Nanobody binding at the strands of a thioesterase domain

An arginine on a strand of the target, a bacterial thioesterase domain-containing protein, is the landmark of this site: both CDR1 and CDR3 of the starting nanobody reach it with their backbones.

Target sequence: MPATDFVDDLGIQPRGFIDGNYVIELEINPRHLNVGGIVHGGVICSLLDTALARSFFYALPGKQLSAATLEMKVNFLGSAKEGILKASGRVVNRTKRTAYVEGLVENGQGRVLARGSATMMLFEESRVR

Starting nanobody: QVQLQESGGGLVQAGGSLRLSCAASGRTLFLAVMGWFRQAPGKEREFVAAISFIGSVKKYVDSVKGRFTISRDNSKNTVYLEMNSLKPEDTAVYYCGAAEGDLDLLDRKEPDMYWGQGTQVTVSS

The predicted pose of the binder on its target:
Amino acid sequence: MPATDFVDDLGIQPRGFIDGNYVIELEINPRHLNVGGIVHGGVICSLLDTALARSFFYALPGKQLSAATLEMKVNFLGSAKEGILKASGRVVNRTKRTAYVEGLVENGQGRVLARGSATMMLFEESRVR
Amino acid sequence: QVQLQESGGGLVQAGGSLRLSCAASGRTLFLAVMGWFRQAPGKEREFVAAISFIGSVKKYVDSVKGRFTISRDNSKNTVYLEMNSLKPEDTAVYYCGAAEGDLDLLDRKEPDMYWGQGTQVTVSS
Repeated sequence: MPATDFVDDLGIQPRGFIDGNYVIELEINPRHLNVGGIVHGGVICSLLDTALARSFFYALPGKQLSAATLEMKVNFLGSAKEGILKASGRVVNRTKRTAYVEGLVENGQGRVLARGSATMMLFEESRVR
Repeated sequence: QVQLQESGGGLVQAGGSLRLSCAASGRTLFLAVMGWFRQAPGKEREFVAAISFIGSVKKYVDSVKGRFTISRDNSKNTVYLEMNSLKPEDTAVYYCGAAEGDLDLLDRKEPDMYWGQGTQVTVSS
């Protein structure tokens, strides 16, 4: 098999768009849990990082841009031990070279487990290389 | 604070359709819940529909299930209520509500939400 990336290995799945909002999901399994039996904070951070970056990426249809996370802040507001986690975000503000994005993680009942924000650095992908 | 502006209300014949919109402005933090409530003359405000931030969890009062559809566009901080097969008993002032909390707040009689000014919907027989 070709090497999978970190997002695929973690089990994060794209769900496409719900009412125009890009959504990713993760079905919790035991490998996602910390020693206390709840979803590891690092898993939540990975969901947010992926959702924030992709929500920005898809908000700019037709542009060939890459983004790198410069800074991310996460507030953990709840816990989960089973079920489906969902994440999405939105672009709040953008300059030529940066974007500020916000998003959150919900469980399958719409309970907020975490809120996040990030500053993304934007750059155009080179087509001559 | 958050400011909510409803639009799309009006007069419509029974069986007709309307689409309400509510745009949130001001504070930039997430509104984890957005929804619609209504108040008919002489009655208490009642819950109509609500939607989670991601839009994957939607709740409706039983009397509107199958006729009303809630959706949201987070890029515009806007929630919509598409109302079909309207009945005279749907006549009310429709209020947009939004909160930073989650859908659990809807278990309260008077949820702690930011409120719009309301838009009148009148369904004639």

Numbering is sequential along each chain, with no antibody scheme. The arginine is target R115, and beside it lies a strand surface that includes target S88, L104 and E106. All structures and binding effects here are computed predictions, and none is a laboratory measurement. Substitutions are always in the binder, and each variant is compared with the parent sequence, the best design so far.

1. I54L/L103I changes CDR2 and CDR3. I54 lies against target V23, K86, A87, S88, L104 and E106, while L103 grazes target Q109 and G110. In a word, the prediction is worse. The binder cannot be placed reliably, so contacts offer no explanation.

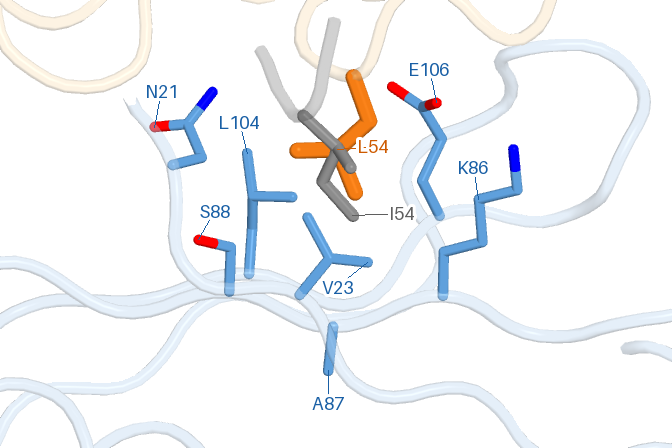
I54L near target K86, S88, L104 and E106, with the old side chain gray, the new one orange and target residues blue. These views use one predicted model apiece and draw its polar contacts as dashes; only those that persist from model to model count as bonds in the text.

2. F30I/I54L/E100K/D104E alters I54 and several other contact points. F30, in CDR1, covers target E102, G103, L104 and R115, the E100 backbone bonds to target R115, and D104 forms a salt bridge with target R111. Following these substitutions, the nanobody is predicted to bind more weakly. Again no dependable pose emerges, and no single substitution can be blamed.

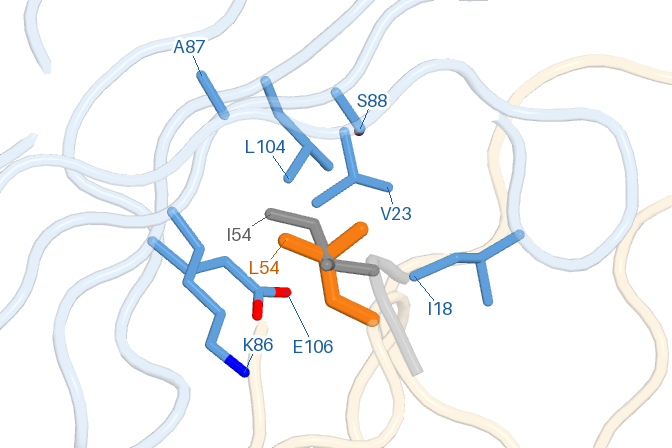
I54L beside target V23, K86, S88 and L104.

3. F53A removes a CDR2 ring that rests on target S88 and L104. This variant is expected to gain affinity and becomes the parent sequence. Alanine keeps the contact with target L104 and the backbone hydrogen bond to target E106, while binder F30 reaches target R90 and binder L31 meets target L104 and R115. Some hydrogen bonds are lost elsewhere, but less bulk plausibly lets CDR1 settle onto the strands.

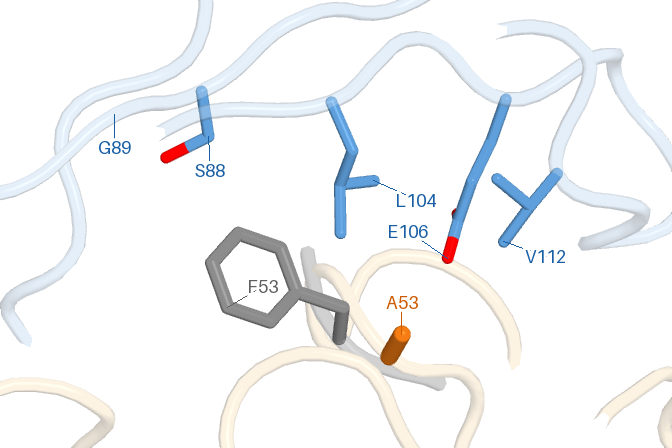
F53A with target S88, L104 and E106.

4. F30Y/L31F/A53S/E100L spans all the CDRs. F30 contacts target R90 and E102 through L104, L31 and A53 share target L104, and L31 and, faintly, E100 touch target R115. Introduce these and what you get is a large decline in predicted binding. Y30 keeps only target R90 as a packing partner, while F31 spreads over target G89, R90, G103 and L104. The rings may compete for one surface, though neither is tested alone.

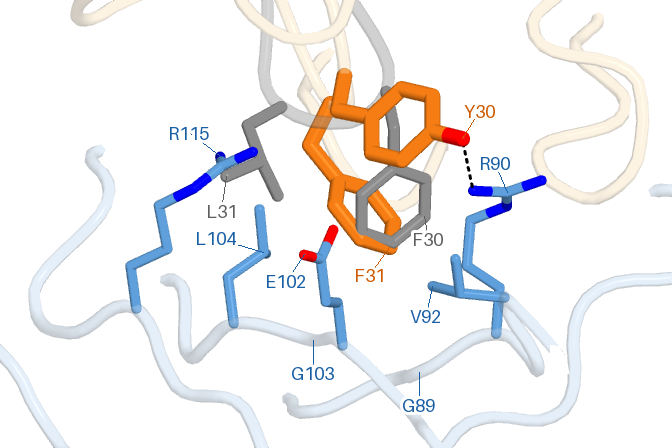
L31F and F30Y with target R90, G103, L104 and R115.

5. F30I/L31D/A32Y/D102N replaces the same CDR1 pair, along with A32, which has no stable contact, and D102, which forms a salt bridge with target R111. Summed up in a word, modelled binding is worse. I30 retains its predecessor's partners. D31 gains a salt bridge to target R115 but leaves target L104, and N102 loses its bridge, so the new charge pair may not repay what is given up.

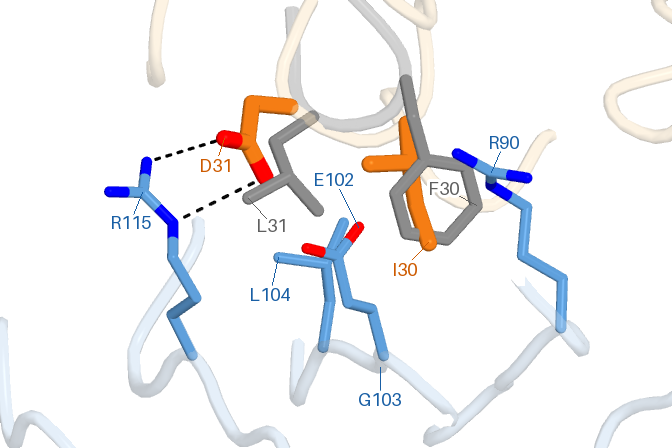
F30I and L31D with target R90, L104 and R115.

6. I54L/L103I returns, now alongside A53. I54 covers target K86 through S88, L104 and E106, and L103 skims target Q109. Following this pair, predicted binding is weaker. L54 keeps the same partners and I103 meets target G110, but among other shifts binder K58 loses a salt bridge to target D19. The contacts single out no cause.

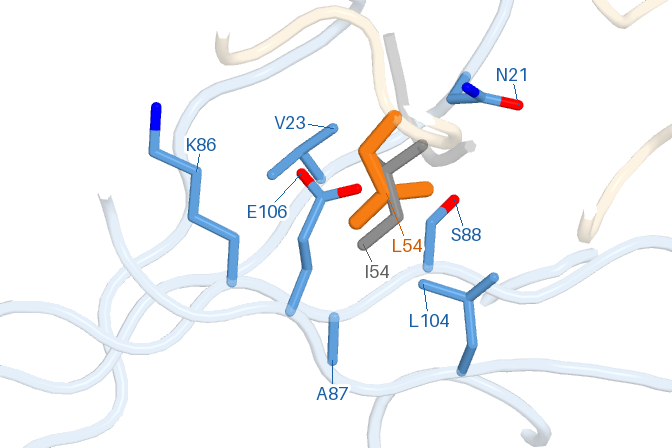
I54L among target K86, A87, S88, L104 and E106.

7. F30W/I54L/G101N/D107E changes F30, on target R90 and E102 through L104, and I54, on the patch around target S88. G101 and D107, in CDR3, make no lasting contact. This variant is predicted to gain affinity, and all its substitutions enter the parent sequence. W30 extends to target G89 and bonds through its backbone to target R115. N101 pairs backbones with target V112 and hydrogen-bonds to target R115, while L54 keeps the old contacts and E107 makes none. The broader ring and new CDR3 attachment are plausible contributors, but neither is isolated.

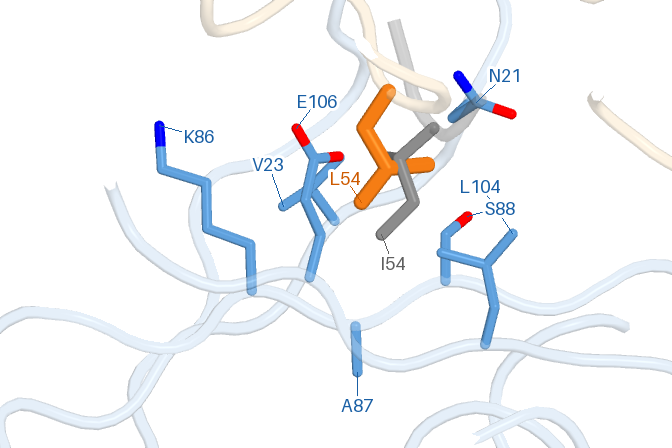
I54L with target K86, S88, L104 and E106.

8. L54H puts a polar ring where leucine lies against target K86, A87, S88, L104 and E106. Introduce it and you get a steep decline in computed binding. No reliable pose remains. Histidine probably fits poorly, in shape or polarity, on a patch that accommodates a branched hydrocarbon.

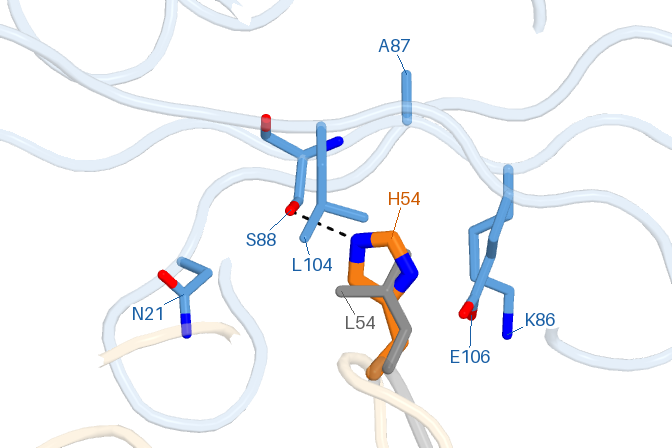
L54H facing target K86, S88, L104 and E106.

9. V57N replaces a CDR2 valine resting on target loop residues Q109 and G110. In brief, the prediction is far worse. N57 keeps those contacts and hydrogen-bonds to the target G108 backbone, but binder N74 loses its bond to target D19, and binder N101 its bond to target R115. An amide is costly to strip of water, and satisfying it here may pull the binder out of alignment.

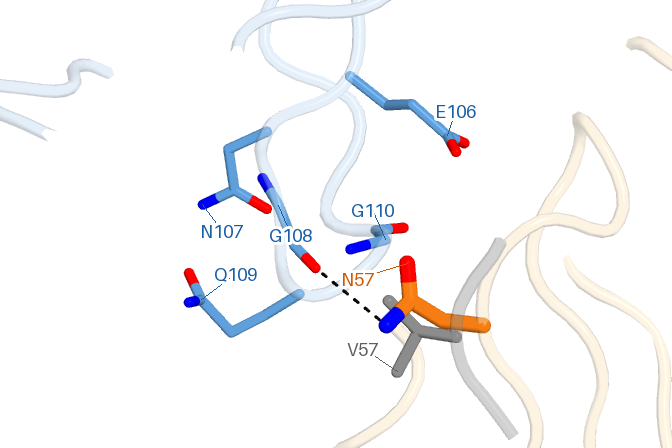
V57N beside target G108, Q109 and G110.

10. W30Q/L54T puts smaller, polar side chains in place of W30, on target G89, R90, E102 and G103, and L54, on the patch around target S88. Following these substitutions, the nanobody is expected to bind much more weakly. Its placement becomes uncertain, probably because both CDR1 and CDR2 lose nonpolar surface.

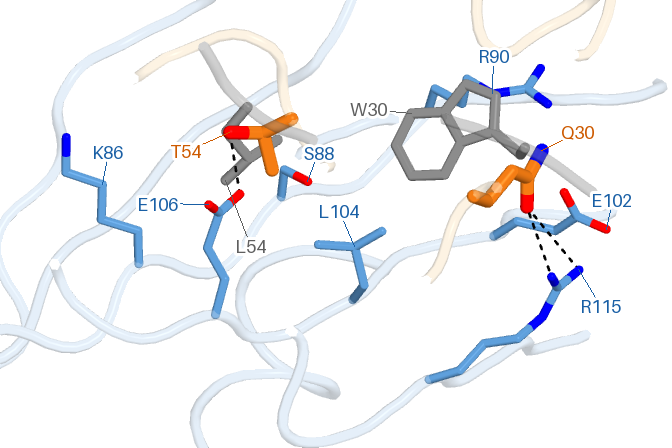
L54T and W30Q with target S88, R90, L104 and E106.

11. L29I moves a branch point in a CDR1 residue with no persistent target contact. The variant is predicted to lose affinity. I29 also stays off the target, yet binder N101 loses its hydrogen bonds to target V112 and R115. This suggests an indirect effect through loop shape.

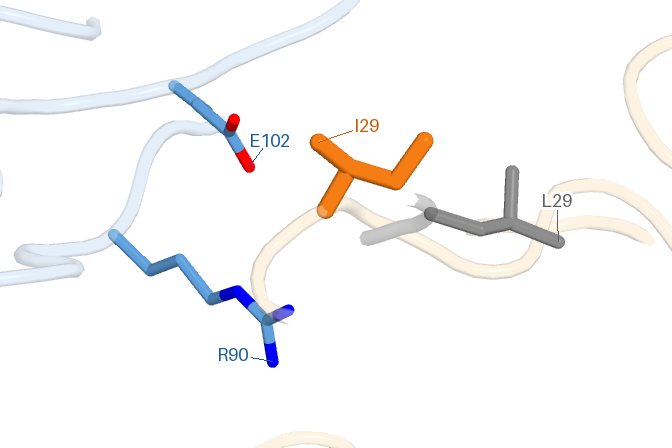
L29I near target R90 and E102, with the old binder laid onto the new pose.

12. L29P/V33I/L54T/L103I combines a change at L54, on its strand patch, with peripheral ones: L29 is off the target, and V33 and L103 brush target G110. Introduce the set and modelled binding declines. T54 contacts target S88 and hydrogen-bonds to target E106, but gives up target K86, A87 and L104. Threonine may be too small for the patch, though the other substitutions could contribute.

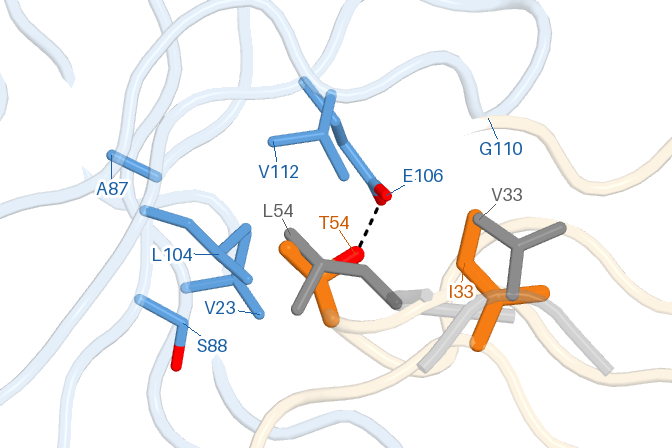
L54T and V33I with target S88, E106, G110 and V112.

13. L29E/L54F adds a charge at the noncontacting L29 and a ring where L54 covers target S88 and its neighbors. The short verdict on predicted binding is far worse. No trustworthy pose is found. Together with L54H, this hints that rings fit position 54 badly, although E29 may share the blame.

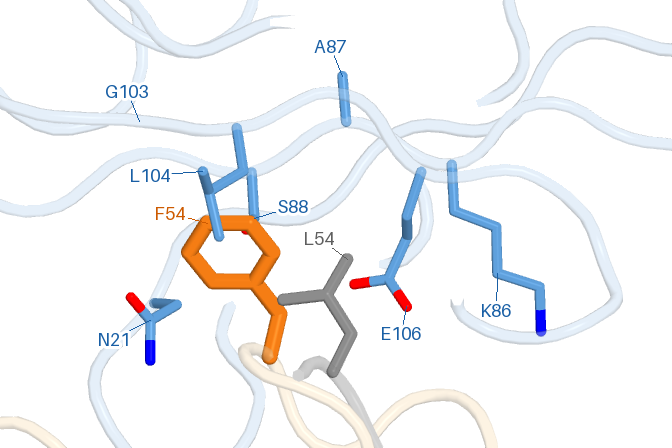
L54F with target K86, S88, L104 and E106.

14. K109G/M113L alters CDR3 residues that have no regular contact with the target. Following this pair, the nanobody is predicted to bind more strongly, and it becomes the parent sequence. The new residues also stay clear, but binder L29 now rests on target R115 and binder L103 on target G110. A change in CDR3 conformation is a possible cause, which the contacts cannot establish.

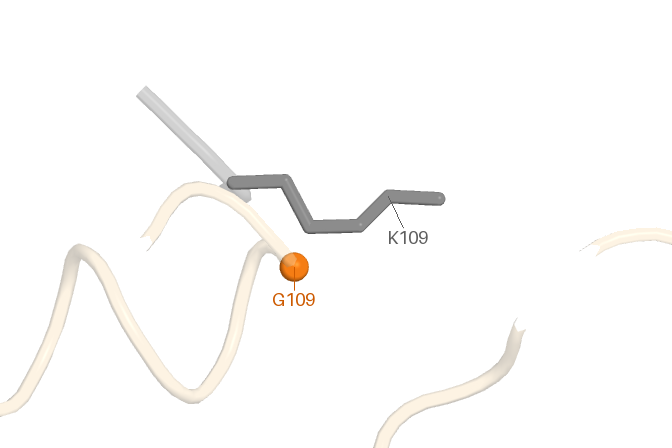
K109G, with no target residue close enough to be drawn.

15. L29P/W30F/A32S/N101Q changes residues that all reach target R115, A32 only faintly. W30 also spans target S88 through R90 and E102 through L104, and N101 holds target V112. This variant is expected to lose much affinity. F30 contacts only target R90 and E102, and Q101 gains target L77 and R111, but neither bonds to target R115. Losing those bonds and the ring coverage probably outweighs the additions.

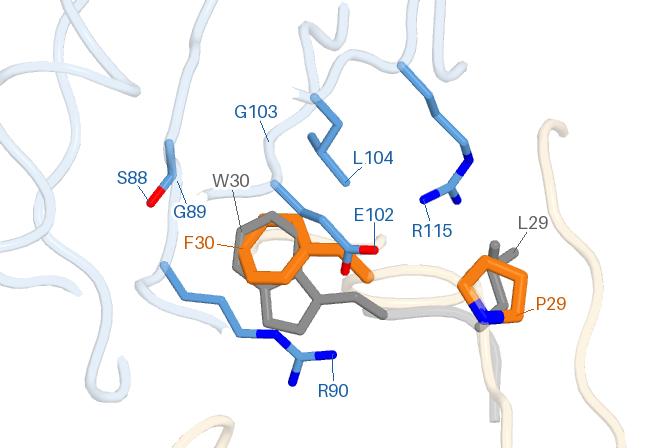
W30F and L29P with target R90, E102, L104 and R115.

16. A53G/L54W/G55F/L103G mainly reshapes CDR2. A53 and L54 touch target L104 and bond to target E106, G55 grazes target D19 and E106, and L103 meets target G110. Introduce these and predicted binding falls sharply. The binder finds no convincing placement, perhaps because large rings crowd the CDR2 turn.

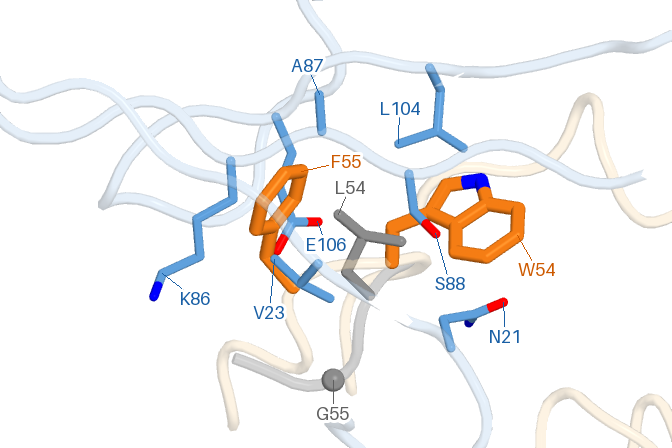
L54W and G55F near target K86, S88 and E106, with the variant laid onto the earlier design's pose.

17. L29Y/W30F/L31M/V57L replaces L29 on target R115, W30 across the strands, L31 on target L104, and V57 on target Q109 and G110. In a word, the computed result is worse. M31 preserves its contacts, but Y29 leaves the target, L57 loses target G110, and the F30 ring meets only target R90. Reduced packing seems to outweigh the gains of binder S56 at target E106 and G108.

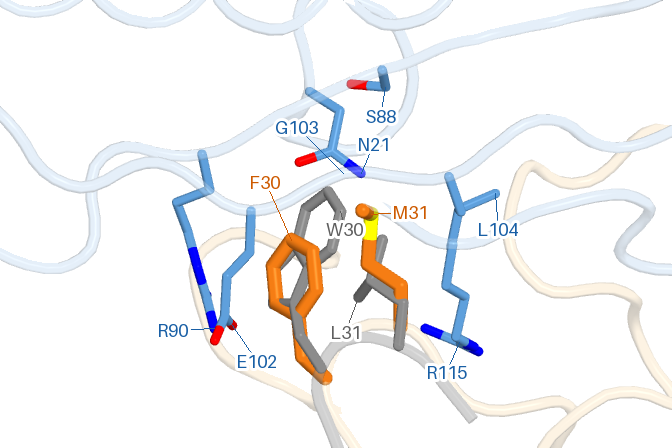
W30F and L31M with target R90, E102, L104 and R115.

The best design overall is variant 14, carrying F30W/F53A/I54L/G101N/D107E/K109G/M113L. It is predicted to bind far better than the starting nanobody, with a confidently modelled interface.

Final sequence: QVQLQESGGGLVQAGGSLRLSCAASGRTLWLAVMGWFRQAPGKEREFVAAISALGSVKKYVDSVKGRFTISRDNSKNTVYLEMNSLKPEDTAVYYCGAAENDLDLLERGEPDLYWGQGTQVTVSS

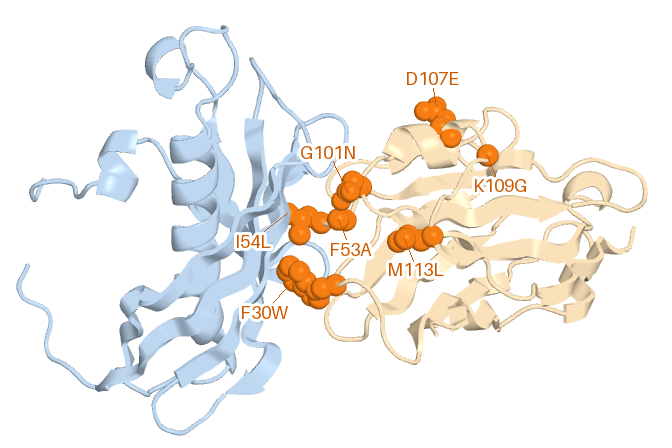
The final complex, with the target pale blue, the binder pale orange and side chains that differ from the start as orange spheres.

For this target, the predictions favor nonpolar cover of the strands by binder positions 30, 31, 53 and 54. Tryptophan at 30 lies over target G89 and G103, whose lack of side chains presumably leaves room for it, and leucine at 31 meets target L104. Position 53 does better with alanine than phenylalanine. Position 54 suits leucine or isoleucine, with no isolated evidence that either is superior.

Around this core, the favored design has valine at 57 against the target loop, CDR2 hydrogen bonds to target E106, and asparagine at 101 linking target V112 and R115. The clearest things to avoid are histidine at 54, asparagine at 57 and, less severely, isoleucine at 29. Variants that shrink W30, or put threonine or a large ring at 54, also fare poorly in the predictions, though always in combination with other substitutions.